The target was a DUF1905 domain-containing protein.

Target sequence: MSEIVRFAAPLLHWELGDFAGLGYVSITGEAEEAIRGHELMRRLELGKRRGFGSVKVNVSLGDSRWSTSVFPQKEGGWFLPVKKAIQRAEGLEEGDLLEIELELL

Starting nanobody (VHH) sequence: QLQLVESGGGLVQAGGSMRLSCAASGSILNDEMGWHRQAPGKQRELVAAIVYGLTNYDDSVKGRFTISRDNTKNTVYLQMNSLKVEDTAVYYCAREDASSPYARYWGQGTQVTVSS

Computed backbone of the complex, before any changes:
Amino acid sequence: MSEIVRFAAPLLHWELGDFAGLGYVSITGEAEEAIRGHELMRRLELGKRRGFGSVKVNVSLGDSRWSTSVFPQKEGGWFLPVKKAIQRAEGLEEGDLLEIELELL
Amino acid sequence: QLQLVESGGGLVQAGGSMRLSCAASGSILNDEMGWHRQAPGKQRELVAAIVYGLTNYDDSVKGRFTISRDNTKNTVYLQMNSLKVEDTAVYYCAREDASSPYARYWGQGTQVTVSS
């Protein structure tokens, strides 16, 4: 049985560089803690993790379903990319509150 | 098949600088890219990682190394300044496809040797 995390967060956009207009959400609070606990448990079960410390997820947002990773941020929390194609398919704009379900893998 | 080709390694004196490059055979826009290194007798360890505009560095290289990417050339760089003898290792480029949870690709590695 896979761990499911549900939360809401605003869509943010990068303003500069090659990623201008790409979207993401920052995951904090209770959802952040759940993802951190999942990552720690996997690391303990499978030995030390050496990559980026990311967690693979299946994402549900509106009618869209896709796989990606959430990445740890230096100041705490996790970052979830939301590609332009998803933003277009779901009619999203910066600042929209997104209701997201993650299946932690 | 995805390929990663590292270049730029070699011999450098302590205190010197070196820039490593990693050319990928496809778009890296949405991928986790990183540099790892393996010194003789040690396990491979993360040096620096970049995903979108976010970076992460091992504490031992913070302030001395900079990871960057050029998405139009599908190339990731590692600028290494103030090199120390303990930075001597084989440096590997790593790529993790975000849409495939367990697909990780490695380059062949490039040797960096720092002499005192």
């Amino acid at each position: 049985m896979s761990e499911i995390v549900r939360f809401a967060a605003p869509l943010l956009h990068w303003e500069l560089g090659d990623f201008a207009g790409l979207g993401y959400v920052s995951i904090t609070g209770e959802a952040e803690e759940a993802i951190r606990g999942h990552e720690l448990m996997r690391r303990l079960e499978l030995g030390k993790r050496r990559g980026f410390g990311s967690v693979k997820v299946n994402v549900s947002l509106g009618d869209s379903r896709w796989s990606t990773s959430v990445f740890p941020q230096k100041e705490g929390g996790w970052f979830l990319p939301v590609k332009k194609a998803i933003q277009r398919a779901e009619g999203l704009e910066e600042g929209d509150l997104l209701e997201i379900e993650l299946e932690l893998l | 098949q995805l390929q990663l080709v590292e270049s730029g390694g070699g011999l450098v004196q302590a205190g010197g600088s070196m820039r490593l490059s990693c050319a990928a055979s496809g778009s890296i826009l949405n991928d986790e890219m990183g540099w790892h290194r393996q010194a003789p007798g040690k396990q491979r360890e993360l040096v620096a990682a970049i995903v979108y505009g976010l970076t992460n560095y091992d504490d031992s290289v913070k302030g001395r190394f900079t990871i960057s990417r050029d998405n139009t050339k599908n190339t990731v760089y590692l600028q290494m300044n103030s090199l120390k003898v303990e930075d001597t290792a084989v440096y590997y480029c790593a790529r993790e496809d975000a849409s495939s949870p367990y697909a990780r690709y490695w380059g062949q590695g490039t040797q960096v040797t720092v002499s005192s």

All structures and outcomes here were predicted by computation, and none was measured in an experiment.

The first mutant made two swaps in CDR3, A98V and S99E (numbering is sequential along each chain). The binder's Ala98 had only grazed target Ser67, Thr68 and Ser69, and its Ser99 had just reached Ser67. The modelled interaction got much stronger. Val98 packed against target Phe71 and hydrogen-bonded through its backbone to Ser69, while Glu99 formed a salt bridge with target Lys83. The backbones of binder Asp97 and Ser100 also gained bonds to target Lys56. Valine favors an extended backbone and glutamate complements lysine, so either swap may have helped. Both were carried forward in the incumbent, the best design so far.

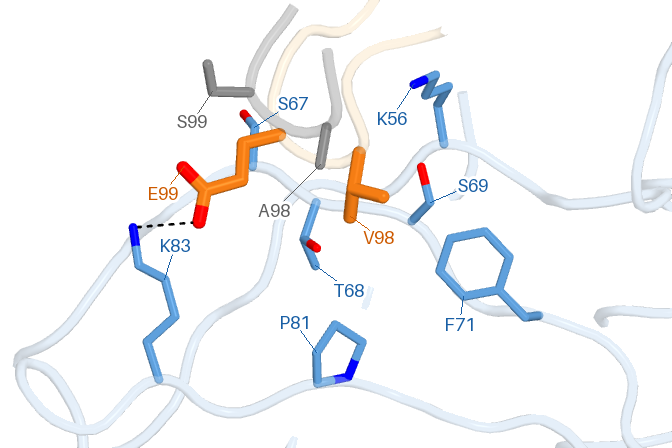
A98V and S99E near target Ser69, Phe71 and Lys83, with old side chains in gray, new ones in orange and target residues in blue. In every panel, a dashed line is a polar contact in that particular model; the discussion ignores those that don't recur across predictions.

The second mutant combined N56H in CDR2 with V98L in CDR3. The binder's Asn56 had rested on target Phe52, while its Val98 engaged Ser69 and Phe71. By the score, this pair was far inferior. His56 and Leu98 kept the aromatic contacts, but the hydrogen bonds to target Ser69 disappeared. Leucine may have pulled the loop away from that strand, although the two swaps were not separated.

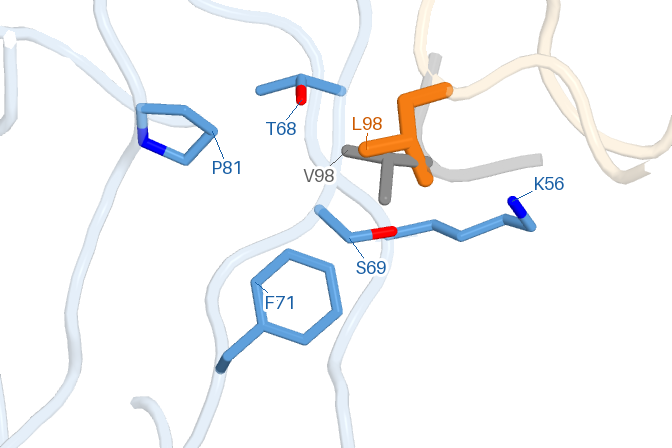
V98L beside target Thr68, Ser69 and Phe71.

R104Y replaced a CDR3 arginine that had made only glancing contact with target Arg50 and Gly51. This mutant was expected to be a stronger binder and became the incumbent. Tyr104 lay against both residues and hydrogen-bonded to their backbones, and binder Tyr102 gained contacts with target Arg42, Arg50 and Lys56. Exchanging a positive charge near Arg50 for a neutral ring probably let this part of CDR3 settle onto the target.

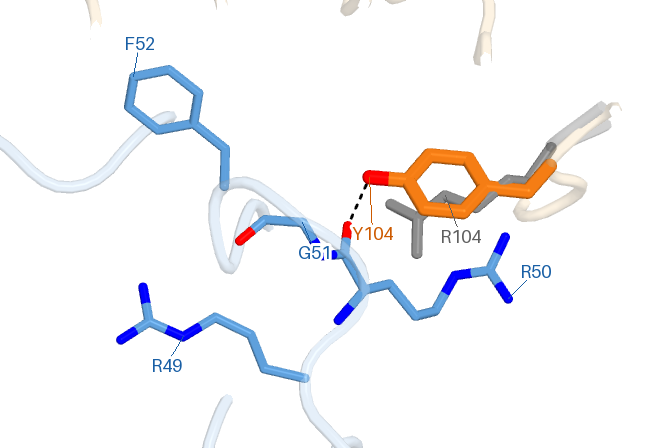
R104Y at the target loop from Arg49 to Phe52.

Next came Y52W in CDR2 with S100E in CDR3. Binder Tyr52 had sat among target Phe19, Leu22, Phe79 and Pro81, and the backbone of Ser100 had bonded to target Lys56. The modelled interaction became much weaker. Trp52 reached the same hydrophobic partners, but Glu100 made no lasting contact, and binder Val98 lost backbone bonds to Lys56 and Ser69. Either the larger ring or the new charge could have shifted CDR3.

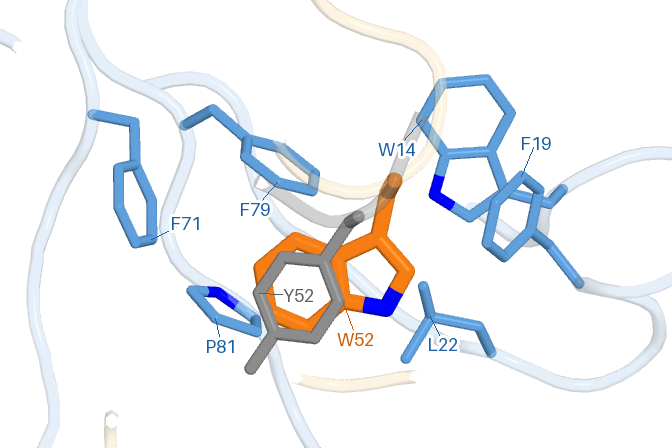
Y52W among target Phe19, Leu22, Phe79 and Pro81.

I50T changed a CDR2 isoleucine that scarcely reached target Phe52. The mutant was far inferior to the incumbent by the score. Thr50 was just as marginal a contact, but binder Leu54 lost target Trp14, and Val98 lost its bond to target Lys56. The residue's own contacts did not explain the result; isoleucine may have supported the nanobody's loops from within.

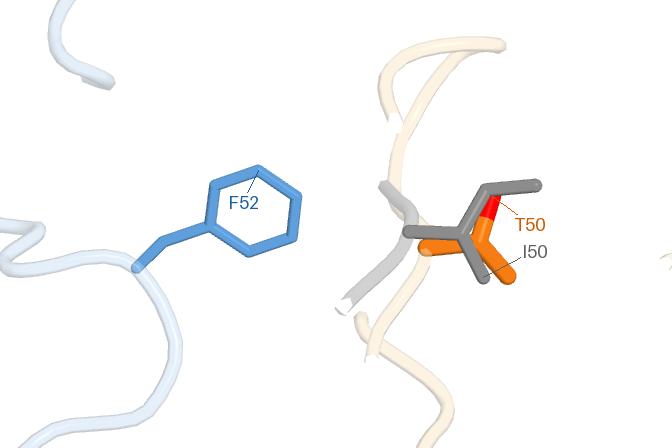
I50T near target Phe52.

Another mutant paired L54R in CDR2 with Y104E in CDR3. Leu54 had nestled against target Trp14, Phe52 and Phe79, and Tyr104 against target Arg50 and Gly51. The result was expected to be a much weaker binder. Arg54 hydrogen-bonded to target Gln73 but kept only Phe79 of the three rings, and Glu104 had no stable partner. Both swaps put charge where neutral side chains had packed, so both may have contributed.

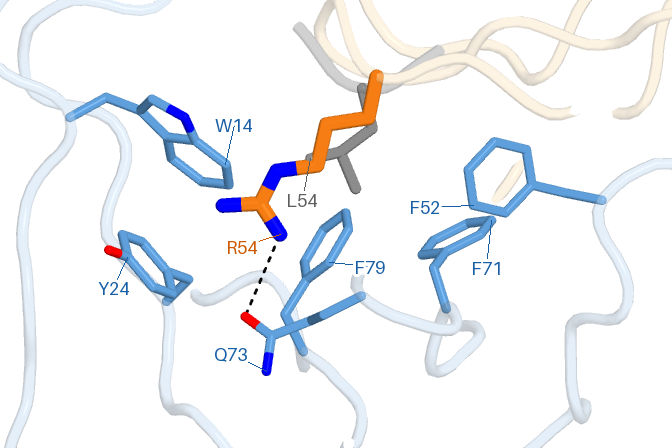
L54R with target Trp14, Phe52, Gln73 and Phe79.

Y102Q altered a CDR3 tyrosine that had packed against target Arg42, Arg50, Lys56 and Leu105, bonding to the backbones of the latter two. The modelled interaction got weaker. Gln102 held no consistent contact, and binder Glu96 stopped packing against Lys56. Glutamine can form hydrogen bonds, but it apparently could not replace a broad ring lying against long side chains.

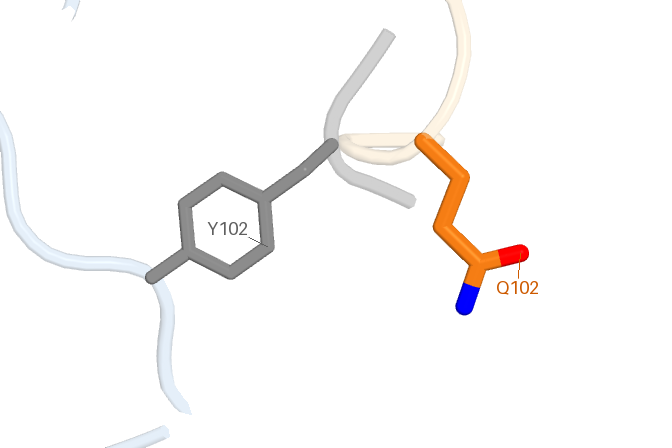
Y102Q, with the old binder laid onto the new pose and no target residue near enough to draw.

L54E placed an acid at the CDR2 position where leucine had met target Trp14, Phe52 and Phe79. By the score, it was greatly inferior. Glu54 retained only Phe79, and binder Val51 and Asn56 also lost their hold on target Phe52. As with arginine, a charged group seemed poorly suited to this aromatic patch, likely because it gave up water and received little in return.

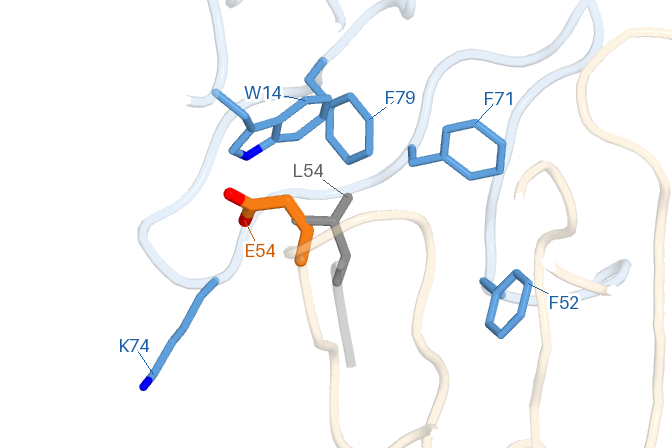
L54E beside target Trp14, Phe52 and Phe79.

Y52D exchanged the CDR2 tyrosine that had contacted target Phe19, Leu22, Phe79 and Pro81. A much weaker binder was expected. The mutant could not be placed reliably on the target, so its contacts were unknown. A short, charged aspartate would presumably leave much of this hydrophobic surface uncovered.

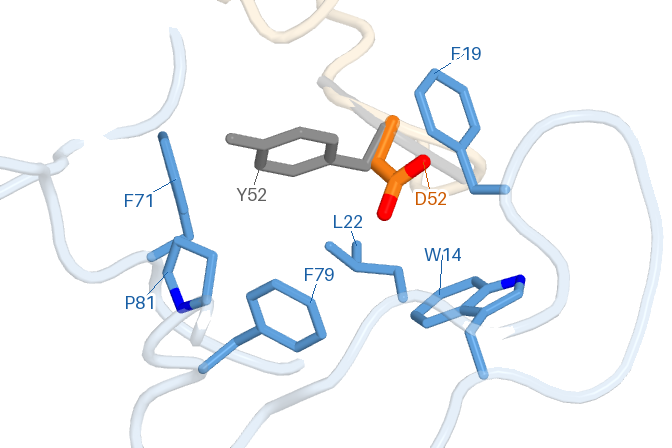
Y52D laid onto the earlier design's pose, near target Phe19, Leu22, Phe79 and Pro81.

Y102I put a branched hydrophobic side chain where the CDR3 tyrosine had touched target Arg42, Arg50, Lys56 and Leu105. The modelled interaction grew far weaker. Ile102 found no lasting partner, and binder Tyr104 no longer packed against Arg50. Hydrophobicity alone seemed insufficient without tyrosine's reach, flat face and hydroxyl.

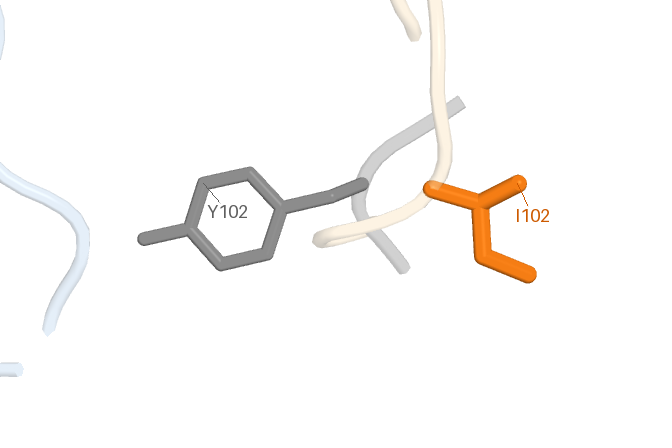
Y102I, with the old binder superposed on the new pose and no target residue within drawing range.

Y102R substituted arginine for the same tyrosine, amid target Arg42, Arg50, Lys56 and Leu105. This mutant was far inferior by the score. Arg102 did not engage the target steadily, and binder Val98 lost its backbone pairing with Ser69. The three basic target residues probably repelled the added positive charge.

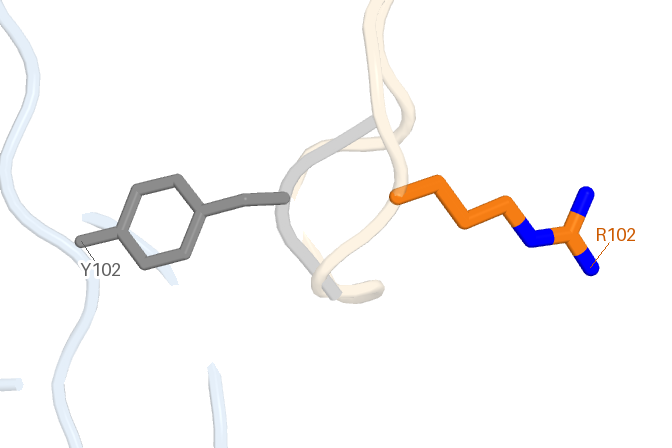
Y102R, with the old binder overlaid on the new pose and no target residue close enough to show.

N56L in CDR2 was then combined with E96Y in CDR3. Asn56 had touched target Phe52, and Glu96 had formed salt bridges with target Arg50 and Lys56. The double mutant was expected to bind much more weakly. No dependable model of the complex emerged. Losing the salt bridges was a plausible cause, but the leucine's share could not be determined.

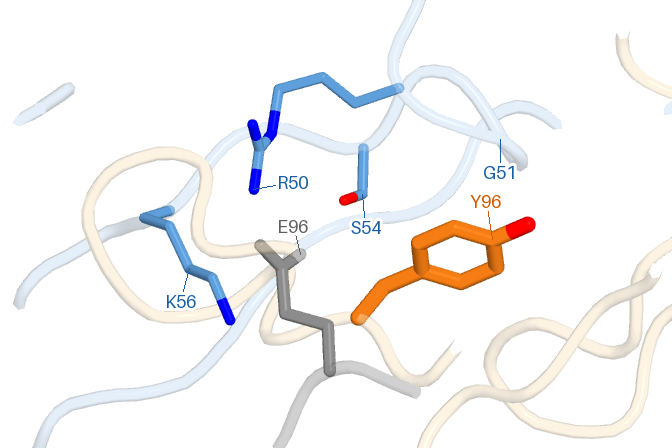
E96Y laid onto the earlier design's pose, near target Arg50, Ser54 and Lys56.

Y104E was also tried alone, replacing the CDR3 tyrosine that had packed and hydrogen-bonded at target Arg50 and Gly51. The modelled interaction got much weaker. Glu104 made no persistent contact, and binder Tyr102 lost its packing on target Arg42 and Leu105 and its bond to Lys56. An opposite charge near Arg50 did not ensure a salt bridge. Since tyrosine outdid both arginine and glutamate here, the ring itself probably mattered.

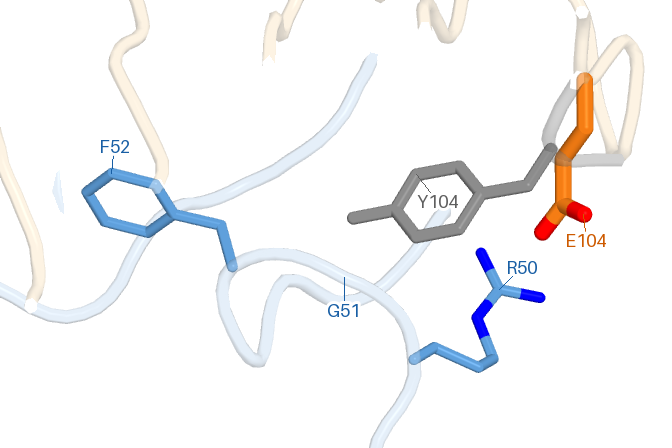
Y104E next to target Arg50, Gly51 and Phe52.

N56R lengthened the CDR2 side chain that had leaned on target Phe52. It was superior by the score, and the swap joined the incumbent. Arg56 kept Phe52 and added packing against target Arg49, although this brought two positive charges close together. Arginines can stack despite their charge, and the added contact may have outweighed the repulsion.

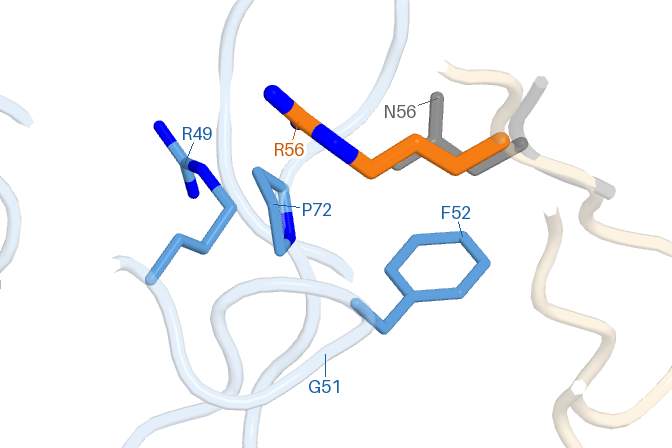
N56R alongside target Arg49 and Phe52.

E32M changed a CDR1 glutamate that had packed against target Phe52 and hydrogen-bonded to its backbone. The mutant was expected to be a far weaker binder than the incumbent. Met32 touched target Phe52 and Phe71, but the hydrogen bond was gone, as was the salt bridge from binder Glu96 to Arg50. Extra hydrophobic contact apparently could not replace a polar anchor on this target loop.

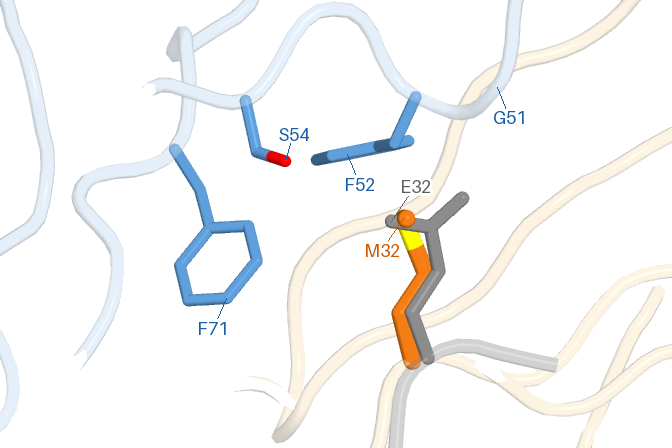
E32M near target Gly51, Phe52 and Phe71.

V51A trimmed a CDR2 valine that had lain against target Phe52 and Phe71. The modelled interaction became far weaker. Ala51 still touched both rings, but binder Glu32 left Phe52 for target Ser69 and Phe71, and binder Leu54 lost Trp14. Valine's bulk may have kept its neighbors aligned with their partners.

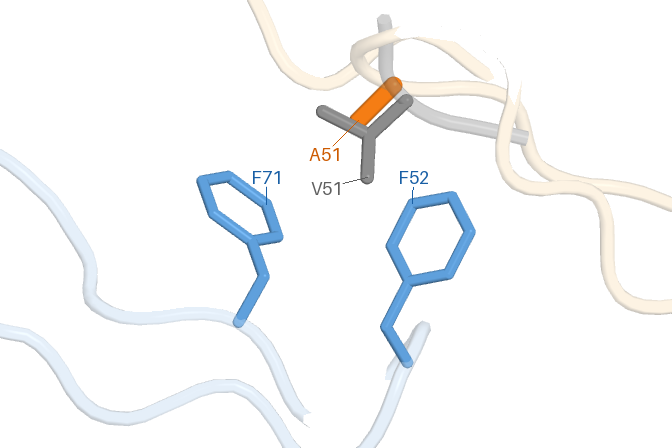
V51A with target Phe52 and Phe71.

V51L enlarged that same valine at its contact with target Phe52 and Phe71. By the score, the mutant was far inferior. Leu51 kept both partners, while binder Tyr102 lost a hydrogen bond to target Arg42. These small changes did not explain so large a drop, though the alanine and leucine results together suggested a site sized for valine.

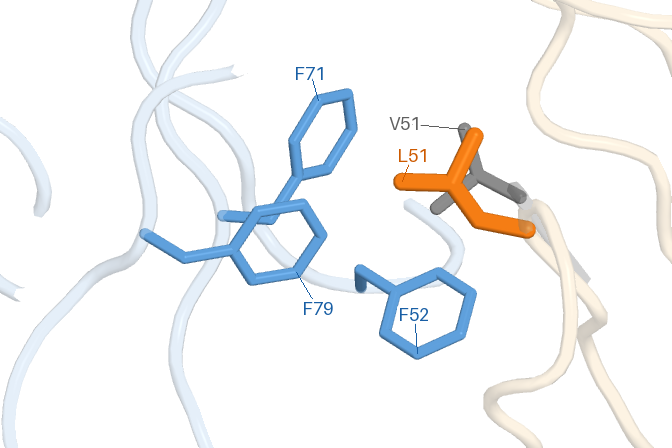
V51L with target Phe52, Phe71 and Phe79.

The best design overall carried A98V, S99E, R104Y and N56R. It was expected to be a much stronger binder than the starting nanobody, and its interface was predicted with confidence.

Final sequence: QLQLVESGGGLVQAGGSMRLSCAASGSILNDEMGWHRQAPGKQRELVAAIVYGLTRYDDSVKGRFTISRDNTKNTVYLQMNSLKVEDTAVYYCAREDVESPYAYYWGQGTQVTVSS

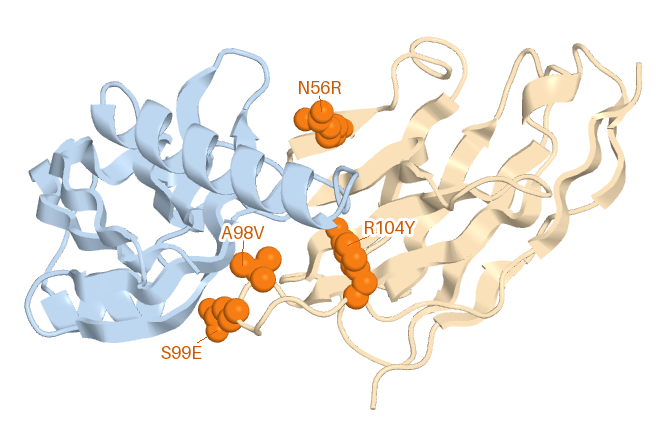
The final complex, with the target in pale blue, the binder in pale orange and the side chains changed by N56R, A98V, S99E and R104Y as orange spheres.

On the target's aromatic surface, the predictions favored closely fitting, uncharged CDR2 side chains: valine at 51 against target Phe52 and Phe71, tyrosine at 52 against Phe19, Leu22, Phe79 and Pro81, and leucine at 54 against Trp14, Phe52 and Phe79. Nearby, they favored isoleucine at binder position 50, glutamate at 32 to bond with the target's Phe52 backbone, and a long arginine at 56 to reach target Arg49.

Facing the target's basic residues, they favored acids and tyrosines in CDR3. Glu96 bridged to target Arg50 and Lys56, and Glu99 to target Lys83. Tyr102 spanned target Arg42, Arg50, Lys56 and Leu105, and Tyr104 rested on Arg50. Binder Val98 paired its backbone with target Ser69, though its benefit was seen only together with Glu99.

The predictions argued against charge at binder positions 52 and 54, resizing Val51, threonine at 50, giving up the hydrogen bond of Glu32, and replacing either Tyr102 or Tyr104, even with a charge that looked complementary to the target.